# Side-chain preferences of an antibody Fv against the arsenical resistance operon repressor

The target is the arsenical resistance operon repressor, a bacterial regulator of arsenic detoxification genes. Its modelled binding site centres on two strands and their connecting turn, flanked by helical surface and the C-terminal tail.

Target sequence: MEQFAQIFKSLSDPIRLRIVMLLQNEGELCVCDLMAVLGLPQSTVSRHLAYLKRNGWVSDRRQGIWMKYRVSSDCSPLCTDLMKSLLRHAAESHEAERDRSSLESFLKAKSRPCQ

Starting Fv: VH: EVQLVESGGGLVQPGGSLRLSCAASGFTFSDYYMNWVRQAPGKGLEWVGEINKKSSNYTTHYAESVKGRFTISRDDSKNSLYLQMNSLKTEDTAVYYCARINGNYDGGYQYNLYFDPWGQGTTVTVSS VL: DIVMTQTPLSLSVTPGQPASISCKSSQSLVYFDGRNYVNWVLQKPGQSPQRLIYEASNRFSGVPDRFSGSGSGTDFTLKISRVEAEDVGVYYCMQVYTDTTFGQGTKLEIK

Binder residues are marked HC (heavy chain) or LC (light chain) and numbered sequentially along each chain; unmarked residues belong to the target. Initially, HC Tyr33, HC Glu50 and HC Ile101 gather around Arg62, while LC Tyr31 and LC Tyr97 meet Ile65 and Trp66. All structures and binding effects here come from computation and still await experimental testing. Each trial modifies the best design so far, called the incumbent, and is compared with it.

## 1. HC position 109

Substituting HC tyrosine 109 to phenylalanine is predicted to be tolerated without benefit, so the starting design stays. The ring still rests against Gln42 but loses its contact with Trp66. The hydroxyl appears dispensable.

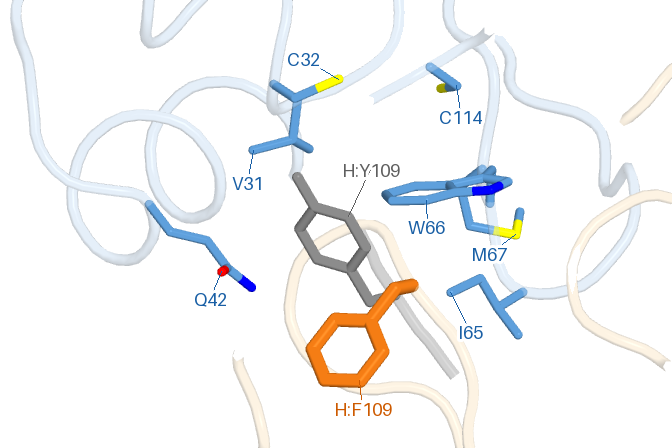
HC tyrosine 109 to phenylalanine near Gln42 and Trp66, with the old side chain gray, the new one orange and target residues blue. Each close-up shows one of several predicted models, with close polar atoms joined by dashes; the description keeps to bonds found in a majority of the models.

## 2. HC position 55 and LC position 97

Together, HC serine 55 to alanine and LC tyrosine 97 to phenylalanine score about level with the incumbent and are not retained. HC residue 55 remains peripheral. LC Phe97 gives up a hydrogen bond to Arg112 but keeps its backbone bond to Ile65 and its packing against Ile65 and Trp66, suggesting that the ring matters more than the hydroxyl.

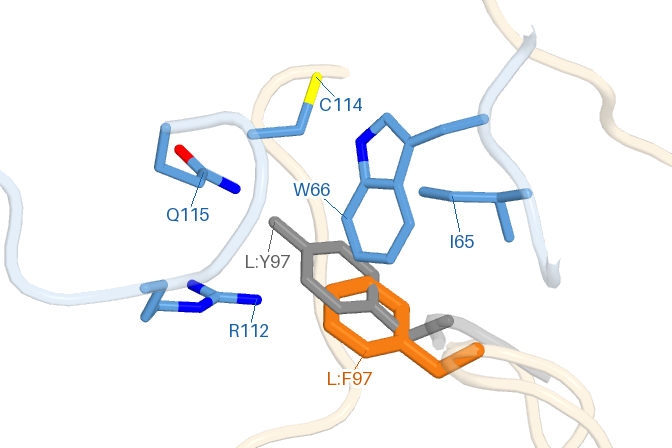
LC tyrosine 97 to phenylalanine, with Ile65, Trp66 and Arg112.

## 3. HC position 33

Changing HC tyrosine 33 to aspartate is expected to enhance affinity greatly, and the variant becomes the incumbent. Where tyrosine lay against Arg62, aspartate forms a salt bridge alongside that of HC Glu50. A carboxylate probably suits this positively charged guanidinium better than a neutral ring does.

Elsewhere, HC Gln110 reaches Met67, LC Gln27 hydrogen-bonds to Arg112 and LC Val96 gains a backbone bond to Ile65, while HC Ser56 releases the Asp60 side chain.

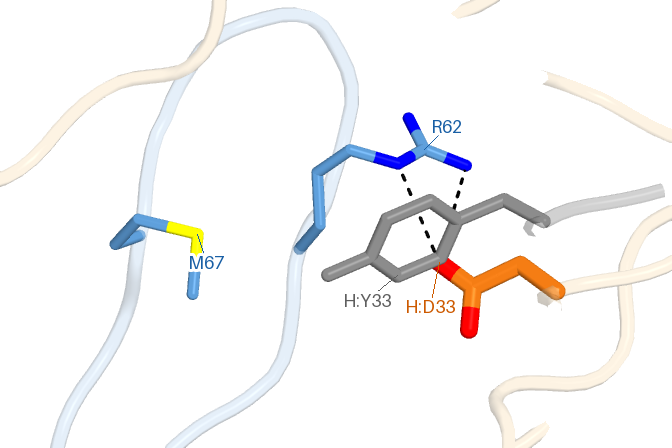
HC tyrosine 33 to aspartate, with Arg62 and Met67.

## 4. HC position 52 and LC position 97

The pairing of HC asparagine 52 to aspartate with LC tyrosine 97 to glutamate is computed to be strongly unfavorable and is discarded. HC Asp52 loses asparagine's hydrogen bond to the Arg62 backbone, plausibly because a carboxylate cannot donate one. LC Glu97 still engages Ile65 and hydrogen-bonds to Trp66, but no longer packs against that tryptophan. Either substitution could be responsible; extra negative charge is evidently no general solution.

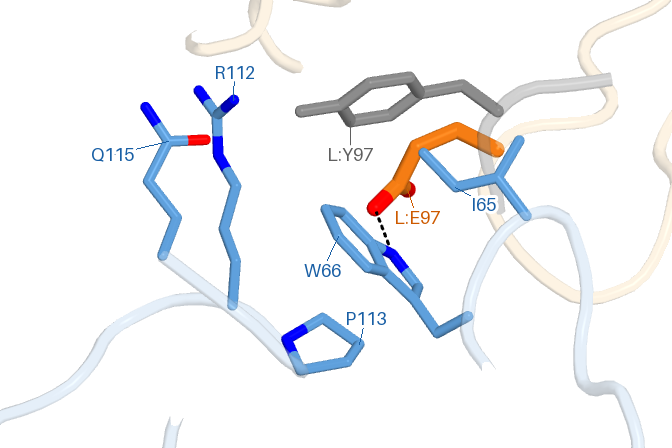
LC tyrosine 97 to glutamate, with Ile65, Trp66 and Arg112.

## 5. HC positions 52 and 56

With HC asparagine 52 to glutamine and HC serine 56 to histidine, the design scores below the incumbent, which stands. Glutamine preserves the bond to the Arg62 backbone and adds packing there, but HC Ile101 loses contact with the arginine. Histidine lies against Arg61 and Met67 without serine's bond to the Asp60 backbone. Larger side chains may fit poorly where CDR-H2 meets this strand.

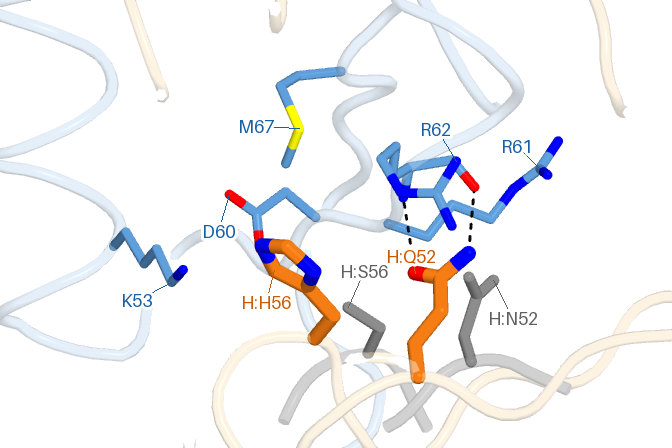
HC asparagine 52 to glutamine and HC serine 56 to histidine, with Asp60, Arg61, Arg62 and Met67.

## 6. HC position 52 and LC position 30

Combining HC asparagine 52 to glutamine with LC valine 30 to leucine is predicted to be severely damaging, and neither is kept. Glutamine again engages Arg62 as HC Ile101 disengages. LC residue 30 makes no persistent target contact in either form. The repeated setback casts suspicion on HC Gln52, although the contacts do not explain why this one is larger.

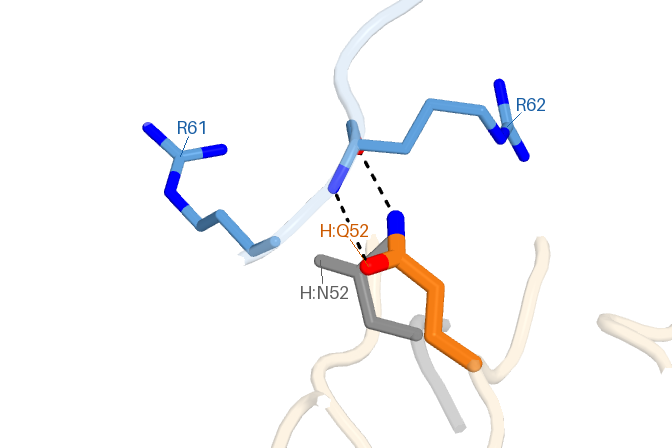
HC asparagine 52 to glutamine beside Arg61 and Arg62.

## 7. HC position 56 and LC position 97

The variant carrying HC serine 56 to histidine and LC tyrosine 97 to isoleucine is inferior by the score and is set aside. HC His56 touches Met67, while the bond to the Asp60 backbone passes to HC Asn57. LC Ile97 retains its backbone bond to Ile65 but loses the packing against Ile65 and Trp66. A branched aliphatic group may be a poor replacement for a broad ring, though its effect is not isolated.

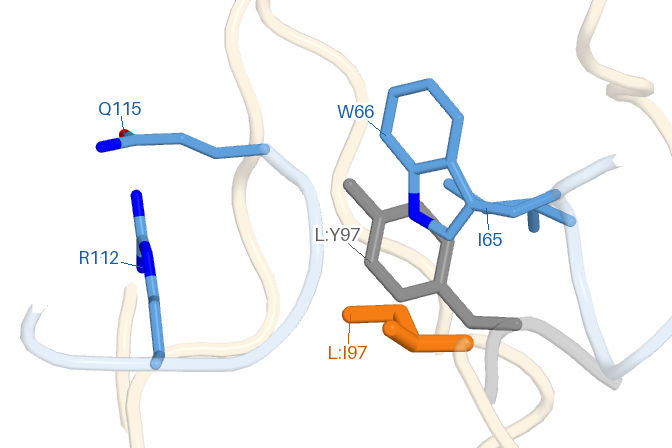
LC tyrosine 97 to isoleucine, with Ile65 and Trp66.

## 8. HC position 55 and LC position 97

Substituting HC serine 55 to isoleucine and LC tyrosine 97 to histidine is expected to reduce affinity, leaving the incumbent in place. HC Ile55 only grazes Asp60. LC His97 holds Ile65 but loses Trp66, and the LC Val96 backbone bond disappears. Among the replacements for LC Tyr97, only phenylalanine preserves both Trp66 packing and the score, which suggests that this contact matters, although each comes with another substitution.

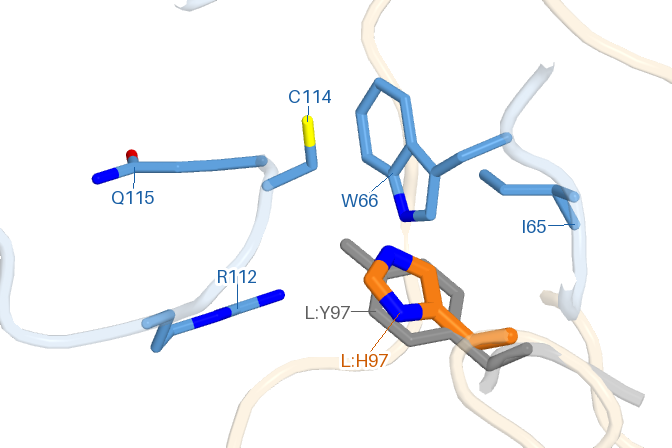
LC tyrosine 97 to histidine, with Ile65 and Trp66.

## 9. HC position 109

On its own, HC tyrosine 109 to asparagine is computed to be neutral and is not adopted. Both side chains make only marginal contact. Backbone hydrogen bonds from HC Gly107 and HC Gly108 to Gln42, Ser46 and Met67 are lost, while LC Phe32 settles against Met35 and Trp66, perhaps compensating.

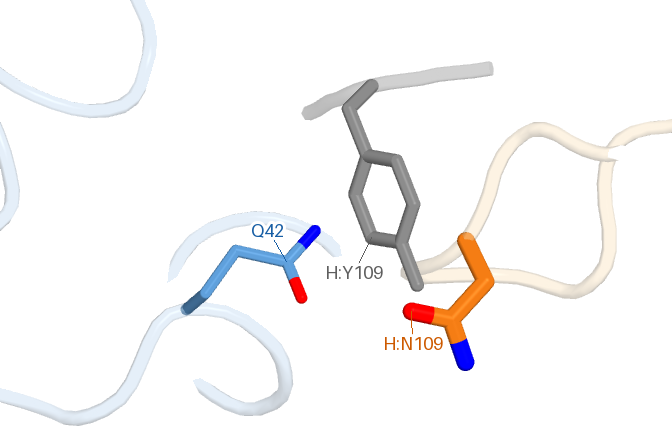
HC tyrosine 109 to asparagine near Gln42, with the old binder superimposed on the new pose.

## 10. HC position 110 and LC position 96

HC glutamine 110 to isoleucine with LC valine 96 to tyrosine is predicted to be tolerated, but does not displace the incumbent. Both positions keep their backbone bonds to Ile65 and add packing against it, while HC Ile101 loses Arg62 and contacts around CDR-H2 rearrange. The tolerance may reflect main-chain bonds that different side chains can support.

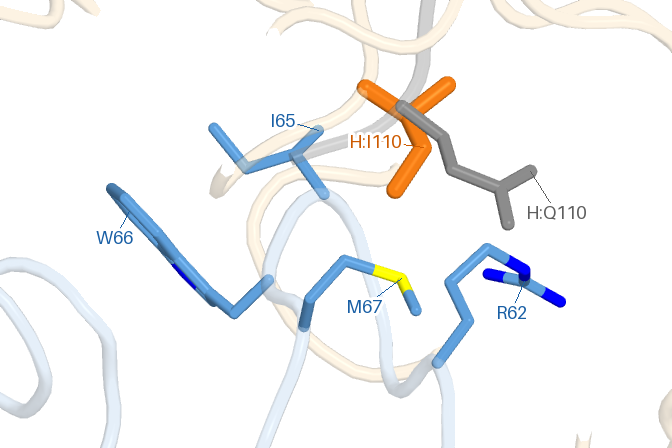
HC glutamine 110 to isoleucine, with Arg62, Ile65 and Met67.

## 11. HC position 101 and LC position 99

Together, HC isoleucine 101 to leucine and LC aspartate 99 to serine score above the incumbent, and both are carried forward. Leucine maintains the packing against Arg62. Serine gives up aspartate's hydrogen bond to Gln63 and merely skims Gln63 and Gly64.

New hydrogen bonds join HC Ser55 to Lys53, HC Ser56 to the Asp60 side chain in place of its backbone, and HC His61 to Arg61. These also arise in trial 10 without benefit, so the contacts leave the gain unexplained.

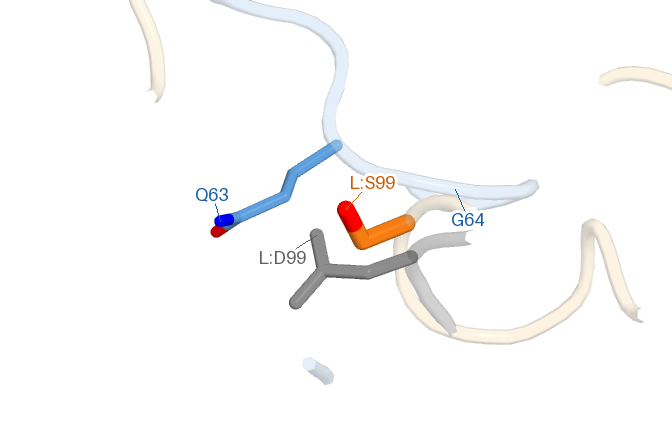
LC aspartate 99 to serine beside Gln63 and Gly64.

## 12. HC positions 59 and 101

Changing HC threonine 59 to leucine and HC leucine 101 to alanine is computed to be highly unfavorable, and the incumbent remains. The original residues rest against Arg61 and Arg62, respectively. The variant cannot be placed reliably on the target, so its contacts are unknown. Alanine might leave a gap beside Arg62, or leucine might crowd Arg61.

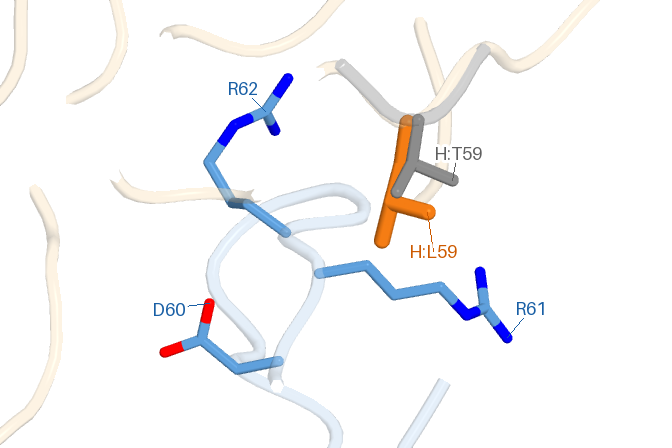
HC threonine 59 to leucine near Asp60, Arg61 and Arg62, with the variant superimposed on the earlier design's pose.

## 13. HC position 101 and LC position 98

HC leucine 101 to phenylalanine plus LC threonine 98 to valine is predicted to be damaging and is not retained. Phenylalanine still meets Arg62, but HC Tyr109 loses Gln42 and HC Gln110 loses Met67, possibly because the bulkier ring shifts CDR-H3. Valine also forfeits threonine's contact with Gln115, so the cost cannot be assigned to either substitution.

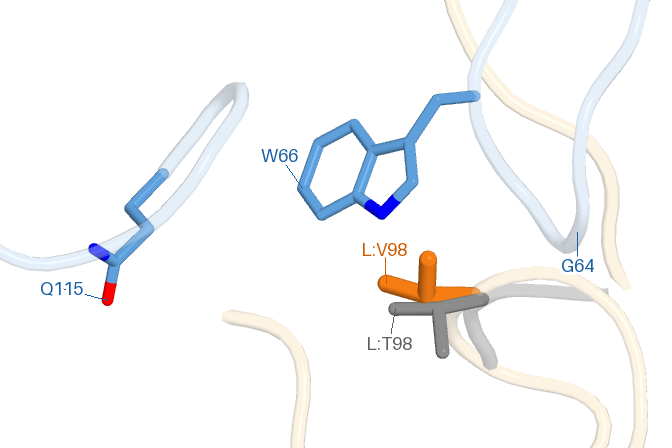
LC threonine 98 to valine, with Gly64, Trp66 and Gln115.

## 14. HC position 109 and LC position 32

The combination of HC tyrosine 109 to asparagine and LC phenylalanine 32 to arginine is predicted to be advantageous and becomes the incumbent. HC residue 109 shifts its contact from Gln42 to Ile65, against which HC Gln110 now also packs. Backbone bonds from HC Gly107, HC Gly108 and LC Val96 are lost.

LC Arg32 lightly brushes Cys32, Cys114 and Gln115, whereas phenylalanine had no lasting contact. Since asparagine alone is neutral in trial 9, arginine may contribute, perhaps by suiting an exposed edge. That trial uses a different incumbent, however, so the inference is tentative.

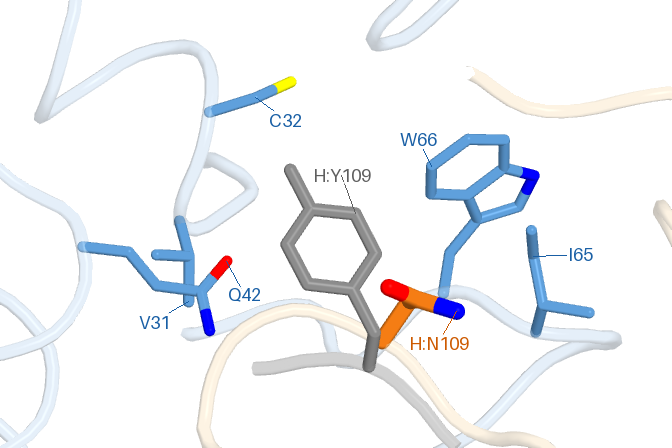
HC tyrosine 109 to asparagine, with Gln42, Ile65 and Trp66.

## The resulting design and the target's preferences

The best design overall is that of trial 14, which scores far above the start. It differs by HC Asp33, HC Leu101, HC Asn109, LC Arg32 and LC Ser99.

Final Fv: VH: EVQLVESGGGLVQPGGSLRLSCAASGFTFSDYDMNWVRQAPGKGLEWVGEINKKSSNYTTHYAESVKGRFTISRDDSKNSLYLQMNSLKTEDTAVYYCARLNGNYDGGNQYNLYFDPWGQGTTVTVSS VL: DIVMTQTPLSLSVTPGQPASISCKSSQSLVYRDGRNYVNWVLQKPGQSPQRLIYEASNRFSGVPDRFSGSGSGTDFTLKISRVEAEDVGVYYCMQVYTSTTFGQGTKLEIK

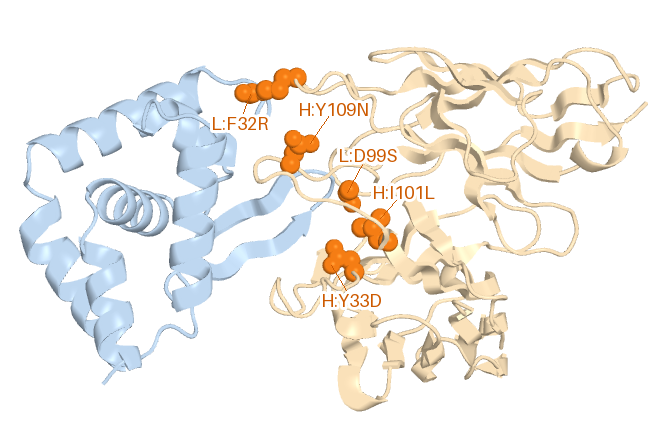
The final complex, with the target pale blue, the binder pale orange and side chains that differ from the start as orange spheres.

The predictions favor an interface organized around Arg62 and the neighbouring Ile65 and Trp66. Arg62 is best served by carboxylates at HC 33 and HC 50, with HC Asp33 the only gain traced to a single substitution. A medium aliphatic residue at HC 101 supports the arginine, and asparagine at HC 52 bonds to its backbone. Ile65 and Trp66 favor tyrosine or phenylalanine at LC 97, accompanied by LC Tyr31, LC Tyr37, HC Leu113 and backbone bonds from LC 97 and HC 110. Side-chain choice appears freer at HC 109, HC 110 and LC 96.

On the less direct evidence of paired substitutions, the predictions argue against aspartate or glutamine at HC 52, bulkier residues at HC 56 or HC 59, very small or aromatic residues at HC 101, and replacements at LC 97 that abandon packing against Trp66.